Designing a minibinder against ribosomal protein eS24

The target is eS24, a protein of the small ribosomal subunit, from Nitrososphaerota. The site combines strands and their connecting loop with a nearby helical region, and presents aromatic and positively charged side chains. All structures and outcomes here are computed predictions, untested by experiment.

Target sequence: MLLADLSIVSEFYNKLFRRRDVRMLVDYDGATPKKAELLRLIAEYLKVSEDRIAIVKVENLFGQHRLSVHCHVYDTVEDLKKYERKYVLRRQGVEVSGKAGQALGKVQA

Starting binder, 73 residues: SEEEEEEEEELAELALRIYIKYREKYGPDDDEEEKVYDLINDAYVAYAEKKDPAAKRKFLRVVKKLEKELPDN

Co-folded model of the target and the binder:
């Protein structure tokens, strides 16, 4: 059970990718939250499903027990899977393989 | 204004269609796809935050350049 205080520093609705581009601060006690724990905390704070959130960047503000987090909250899970960069999804453990990757990456290999 | 928001949405849809073509042409972990993502998103955000005419022209110039440079396949 991780205790943390979350706050939103800024957010911008990105109509290009149909998502909220959100920057947050996370103040935590003890060990630095792992990405899965951070995703759960952000989802609970924003009251959205975890599979609509992509954590793009996490910076640890050493000495402050504080993380600076940049995340994208897509309108739908389908939009997240379609539009988010694949390496971000792979880091988060989201399955990113599909017909598009098959058509381009596998054929050329 | 309402007209500016509608225009932004139309231009965003155009830009997304162009970006998707790049993503379909390039596989995962491709440096060119990443450059295109950053270029088009940065130009869009710069336009969308203020809707200033110069930023709009730059955004459209980026979109048109990317459409022109798509590989023929």
């Amino acid at each position: 059970m991780l205790l943390a205080d979350l706050s939103i520093v800024s957010e911008f609705y990105n109509k290009l990718f149909r998502r909220r581009d959100v920057r947050m601060l996370v103040d935590y006690d003890g060990a630095t939250p792992k990405k899965a724990e951070l995703l759960r905390l952000i989802a609970e704070y924003l009251k959205v499903s975890e599979d609509r959130i992509a954590i793009v960047k996490v910076e640890n503000l050493f000495g402050q027990h504080r993380l600076s987090v940049h995340c994208h909250v897509y309108d739908t899970v389908e939009d997240l899977k379609k539009y988010e960069r694949k390496y971000v999804l792979r880091r988060q453990g989201v399955e990113v393989s599909g017909k598009a990757g098959q058509a381009l990456g596998k054929v050329q290999a | 204004s309402e007209e500016e928001e509608e225009e932004e949405e139309e231009l965003a849809e155009l830009a997304l269609r162009i970006y998707i073509k790049y993503r379909e042409k390039y596989g995962p972990d491709d440096d060119e796809e990443e450059k295109v993502y950053d270029l088009i998103n940065d130009a869009y955000v710069a336009y969308a935050e203020k809707k200033d005419p110069a930023a709009k022209r730059k955004f459209l110039r980026v979109v048109k350049k990317l459409e022109k440079e798509l590989p023929d396949n």

The binder lays its first two helices and their linking loop against this site. Each variant is compared with the baseline, the best design so far. Edits always refer to the binder, and target residues are identified as such.

The first variant is E8D/I40M. E8, in helix 1, packs against target K15 and forms a salt bridge with it, while I40, in helix 2, grazes target L16. It would seem that the pair leaves predicted affinity lower. M40 makes the same marginal contact, but the shorter D8 loses hold of K15, a possible source of the loss. The edits are dropped.

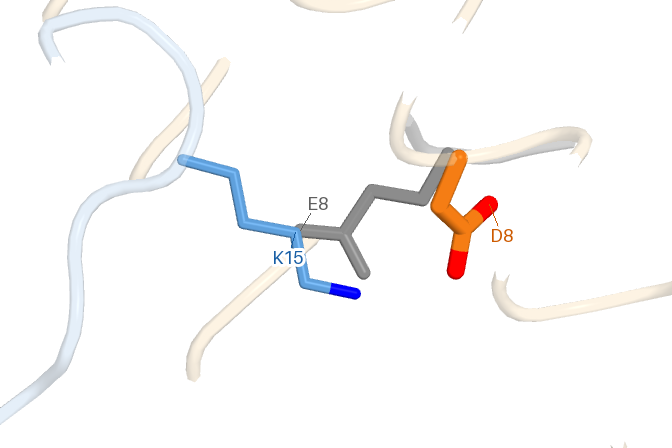
E8D beside target K15, with the old side chain gray, the new one orange and target residues blue. Only one of the repeated predictions is pictured each time, with dashes for its possible hydrogen bonds; only those that persist from model to model count as bonds in the text.

N41Y/E49L alters helix 2, where N41 hydrogen-bonds to target N14 and rests on target F17, and E49 lies against target F12. For this variant, the predicted strength of binding shrinks sharply. Both new residues keep the packing, but the hydrogen bond disappears and binder V45 leaves F12. A tyrosine may be too bulky to replace the small amide.

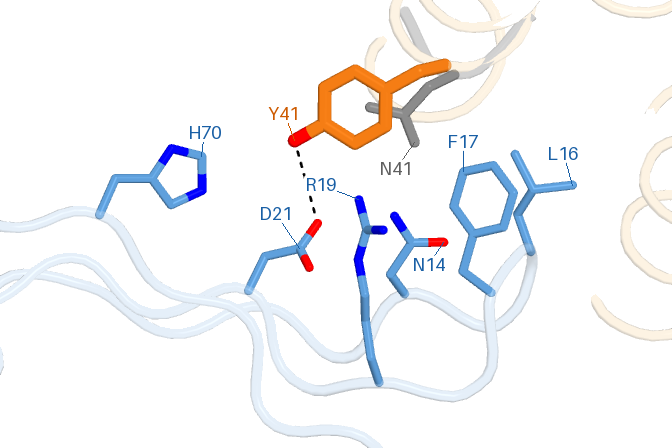
N41Y among target N14, L16, F17 and R19.

In E8I/D29E, both original residues form salt bridges, E8 with target K15 and the loop residue D29 with target R90. The pair seems to leave predicted affinity intact, so the baseline stays. Neither replacement makes a steady contact, but binder E9 takes over the bridge to K15, which may compensate.

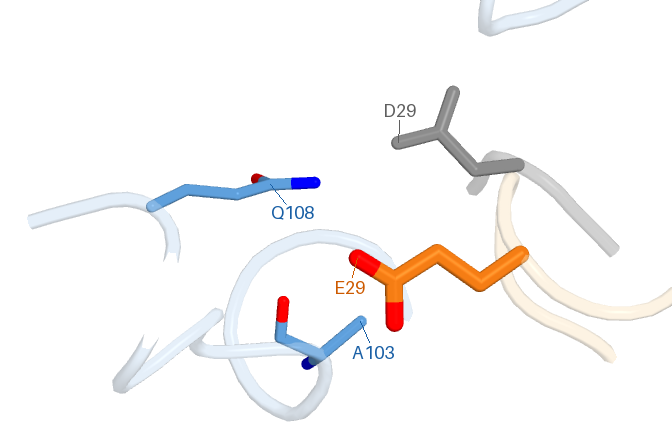
D29E with target A103 and Q108, the old binder superimposed on the new pose.

L16K/E49K introduces two lysines. Binder L16, in helix 1, packs against target F17 and Y83, and E49 against target F12. Grafting these edits onto the baseline improves its predicted grip, and both are carried forward. K16 lies against target L16 and Y83, K49 keeps the F12 contact, and binder Y19 gains one with Y83. Lysine's long hydrocarbon stem can pack while its charged tip stays in water, which may offset having target R18 near K16. Neither edit can be credited alone.

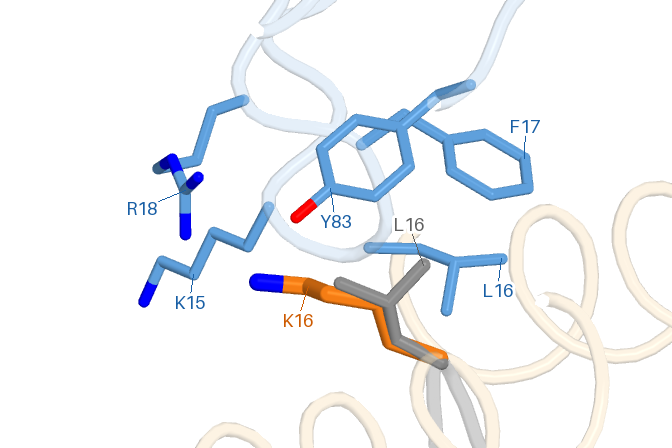
L16K with target K15, L16, F17, R18 and Y83.

Next comes R23I/Y37K. R23, in helix 1, hydrogen-bonds to the target backbone at K81, K82 and E84 and also contacts K86. Y37, in helix 2, packs against target F17 and R85 and hydrogen-bonds to target R19. In silico, the pair should not appreciably alter affinity, and it is not kept. I23 settles on target Y83, K37 bonds to that residue's backbone, and binder D38 pairs with R85. The new contacts apparently balance the old.

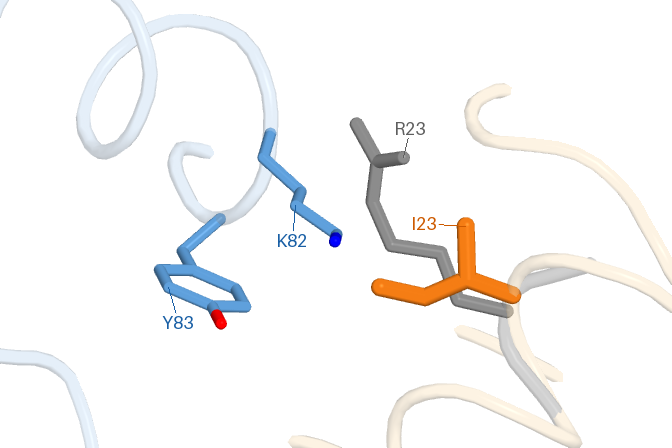
R23I near target K82 and Y83, the old binder overlaid on the new pose.

E9R/Y44W changes E9, which only brushes target K15, and Y44, in helix 2, which spreads over target F12, N14, K15 and L16 and hydrogen-bonds to the K15 backbone. It would seem that predicted affinity stays where it was, as does the baseline. R9 finds no steady partner. W44 still covers K15 and L16 and hydrogen-bonds to N14, suggesting that another large aromatic can serve here.

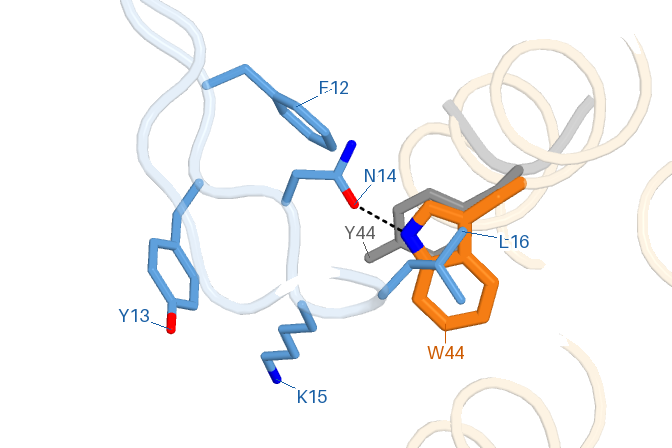
Y44W against target F12, N14, K15 and L16.

A12H/R23I replaces A12, which touches target L16 from helix 1, along with R23 and its bonds to the target backbone. For this variant, computed binding strength shrinks. H12 contacts target K15 and L16 and I23 contacts target K86, but the binder shifts, pulling Y37 off target F17 and Y44 off target F12. Since R23I was tolerated alongside Y37K, the larger residue at position 12 is the likelier cause.

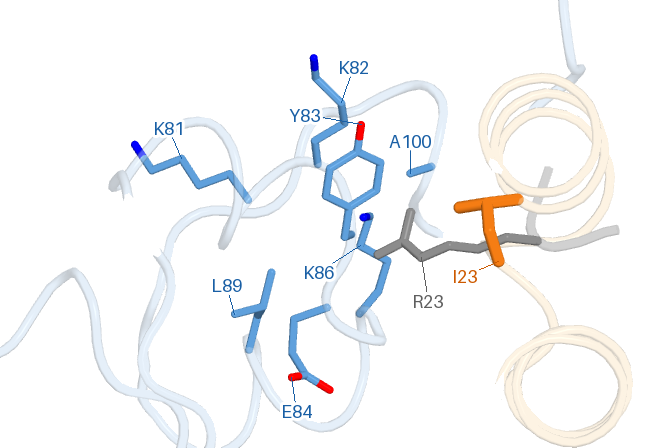
R23I with target K81, K82, Y83, E84 and K86.

P28E/Y37W exchanges the loop proline, which rests on target K86, Y87 and R90, and the tyrosine that meets target F17, R19 and R85. The pair seems to diminish predicted affinity greatly. W37 packs against those same partners and target H72, though without the hydrogen bond, while E28 has no steady contact. Losing proline's rigidity may unsettle the loop, or tryptophan may be too large.

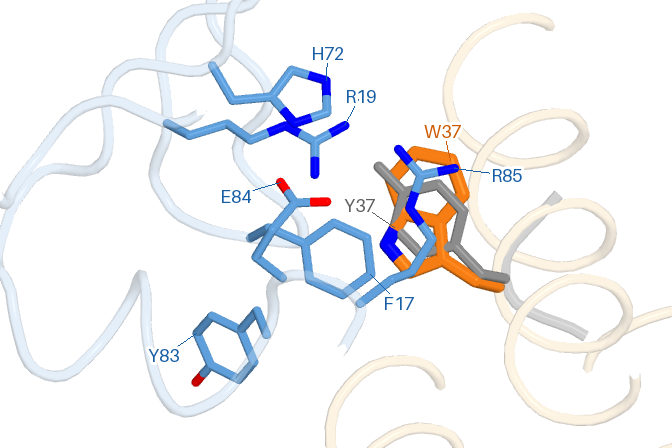
Y37W among target F17, R19, H72 and R85.

E33Q/N41D moves a negative charge along helix 2. E33 lies against target K86 and bonds to its backbone, and N41 meets target N14 and F17. Grafting the pair onto the baseline loosens its modelled grip. Q33 moves to target R85, while D41 keeps both contacts and adds a salt bridge to target R19. Binder Y44 and A48, however, leave target F12, which may cost more than the bridge supplies.

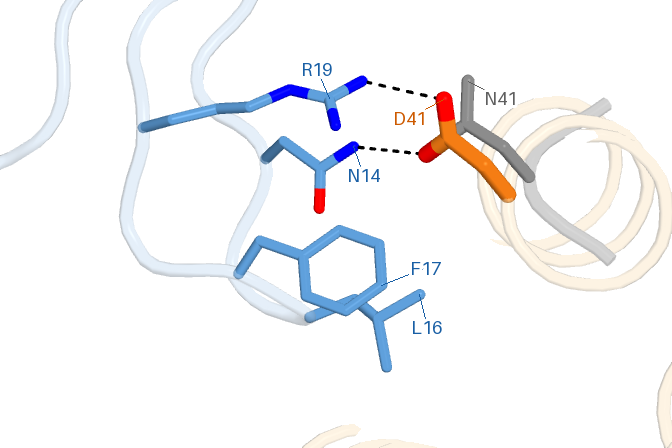
N41D with target N14, L16, F17 and R19.

A15W/Y44N enlarges A15, at the fringe of target L16, and shrinks Y44, which spans the target from F12 to L16. In silico, the pair should lower affinity drastically. No reliable bound arrangement emerges, so new contacts cannot be assigned. Loss of the broad aromatic surface is a plausible cause, although W15 could also obstruct docking.

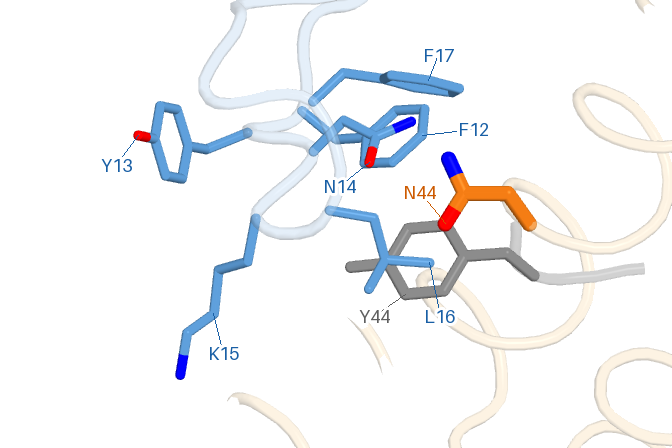
Y44N beside the target stretch from F12 to F17.

E34M/Y37Q alters two helix 2 residues that share target R85. E34 forms a salt bridge with it and also hydrogen-bonds to target Y87, while Y37 packs on it and reaches target F17 and R19. It would seem that predicted affinity remains about where it was, so the baseline stands. M34 lies against R85, and Q37 keeps the F17 contact while hydrogen-bonding to R85 and the backbone of target Y83. As with lysine, a flexible polar side chain appears able to substitute at position 37.

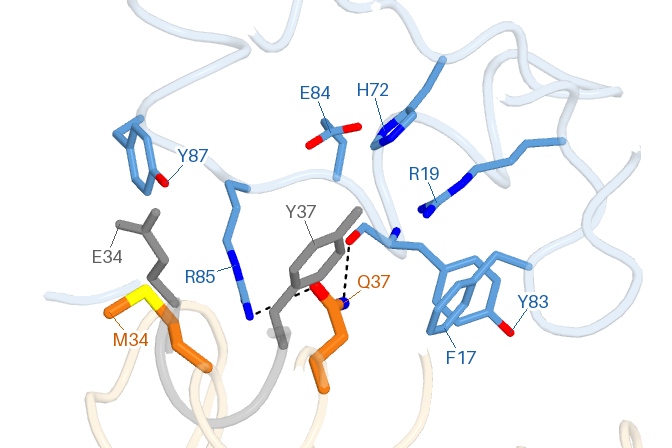
Y37Q and E34M with target F17, R19, Y83, R85 and Y87.

Y19L/R23V edits helix 1, where Y19 packs against target F17 and Y83, and both Y19 and R23 hydrogen-bond to the target backbone. For this variant, the expected strength of binding shrinks. L19 retains only F17, V23 has no steady partner, and the binder shifts, weakening Y44's contacts with target F12 and K15. Removing both sets of hydrogen bonds together may leave this helix poorly anchored.

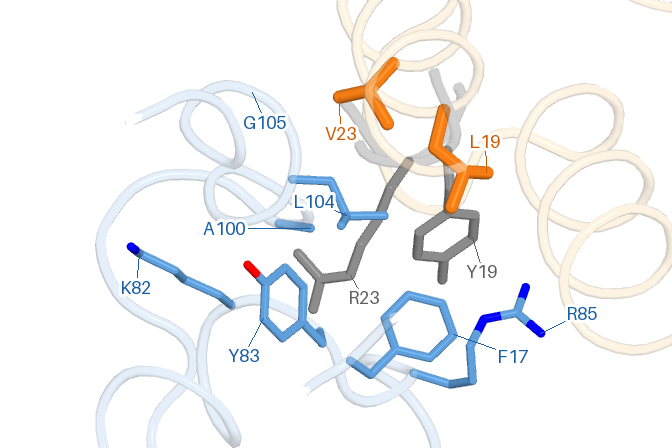
R23V and Y19L near target F17, K82, Y83 and R85.

In Y26Q/A48L, Y26 ends helix 1 with a backbone hydrogen bond to target K86, and A48, in helix 2, sits against target F12. The pair seems to diminish predicted affinity severely. Q26 loses its contact, and binder P28 also leaves K86. L48 still touches F12, but binder Y44 loses both F12 and its bond to the target K15 backbone, suggesting that leucine crowds out its neighbor.

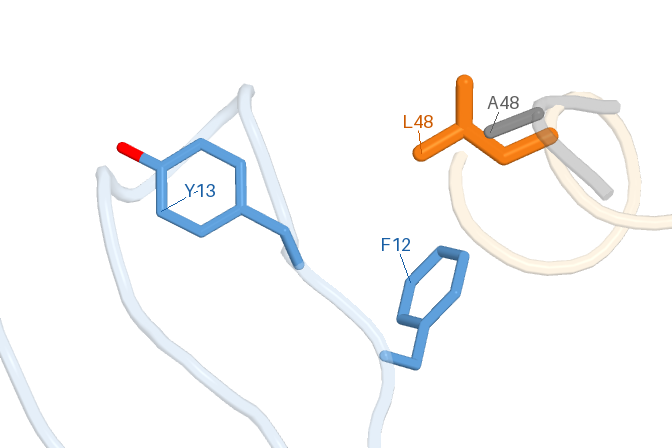
A48L beside target F12 and Y13.

E8A/Y44V shortens E8, which lies against target K15, and Y44, which covers target F12, N14, K15 and L16. Grafting these edits onto the baseline greatly loosens its predicted grip, and the binder has no dependable placement. Because E8I was tolerated, and both variants lacking an aromatic at position 44 fail to dock convincingly, Y44V is the stronger suspect.

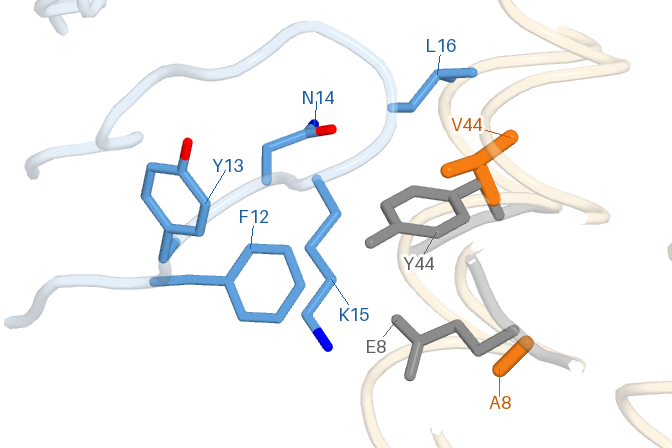
Y44V and E8A with target F12 through L16, the variant overlaid on the earlier design's pose.

K25S/G27A sits where helix 1 enters the loop. K25 has no steady target contact, and G27 only skims target K86. In silico, the pair should raise affinity, and it joins the baseline. Neither new residue steadily touches the target, but binder D30 now packs on target Y87 and pairs with target R90, while P28 leaves K86 and Y19 leaves target Y83. The effect is probably indirect, perhaps because alanine restricts the loop more than glycine does.

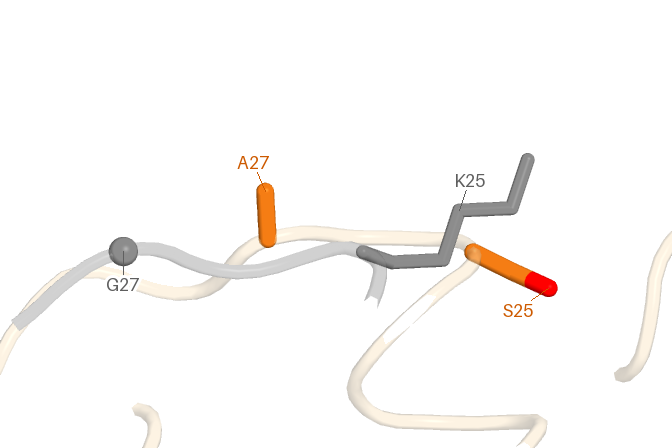
G27A and K25S, the old binder superimposed on the new pose, with no target residue near enough to show.

E13Q/D30Y removes two acids. E13, in helix 1, forms a salt bridge with target R18, and D30, at the start of helix 2, meets target Y87 and R90. It would seem that the pair leaves predicted affinity far lower. Q13 has no steady partner, and Y30 packs against target K86 and Y87 without any bridge to R90. Aromatic packing apparently cannot make up for the lost charge pairing.

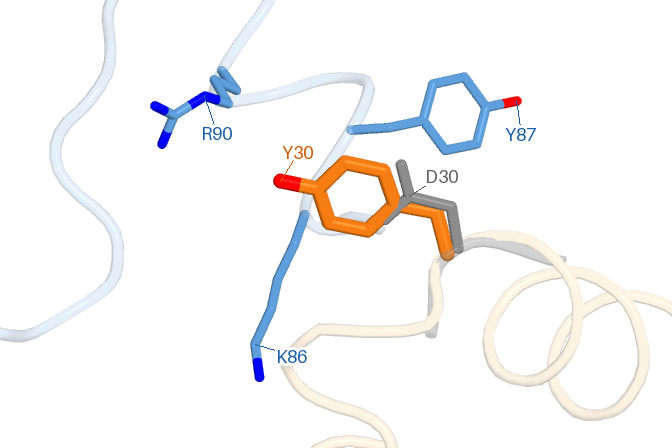
D30Y with target K86, Y87 and R90.

E8D/Y37E changes the glutamate paired with target K15 and the tyrosine that meets target F17, R19 and R85. For this variant, predicted binding strength shrinks steeply. D8 keeps the salt bridge but loses its packing, and E37 bridges to R19 and R85 but leaves F17. The contacts do not readily explain so large a loss, since K37 also left F17 and was tolerated. A partly buried acid may be costly, and E8D has already appeared in a variant predicted to be weaker.

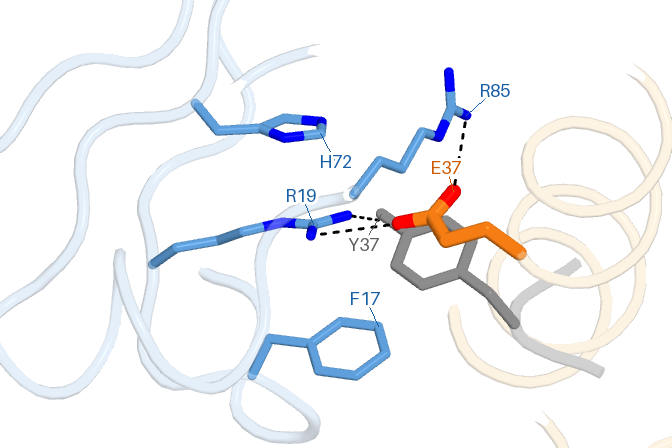
Y37E among target F17, R19, H72 and R85.

The best design overall carries L16K/K25S/G27A/E49K. It is predicted to bind far better than the starting binder, with a confidently modelled interface.

Final sequence: SEEEEEEEEELAELAKRIYIKYRESYAPDDDEEEKVYDLINDAYVAYAKKKDPAAKRKFLRVVKKLEKELPDN

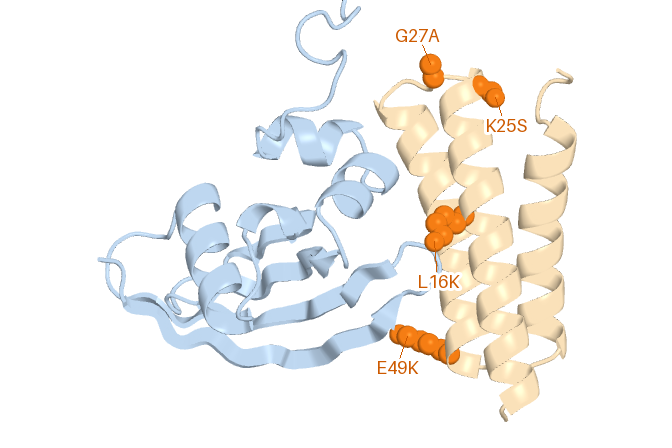
The final complex, with the target pale blue, the binder pale orange and the side chains that differ from the start as orange spheres.

The predictions favor a binder that covers target F12 through F17 with a large aromatic at position 44, either tyrosine or tryptophan, supported by asparagine at 41 and small residues at 12 and 48. They favor lysines at 16 and 49, packing on target Y83 and F12, and serine and alanine at 25 and 27. Acids at 13 and 30 suit target R18 and R90, and glutamate at 8 suits target K15. Y19 and R23 hold helix 1 against target F17 and K82, while position 37 accepts tyrosine, lysine or glutamine in the combinations tried.

The predictions argue against small side chains at 44, bulk at 12, 41 or 48, acids at 37 or 41, and removing Y19 and R23 together. Because all edits came in pairs, these individual preferences remain inferences. Even on this positively charged site, an added salt bridge does not assure better predicted binding, and the favored designs keep their packing around target F12 and F17.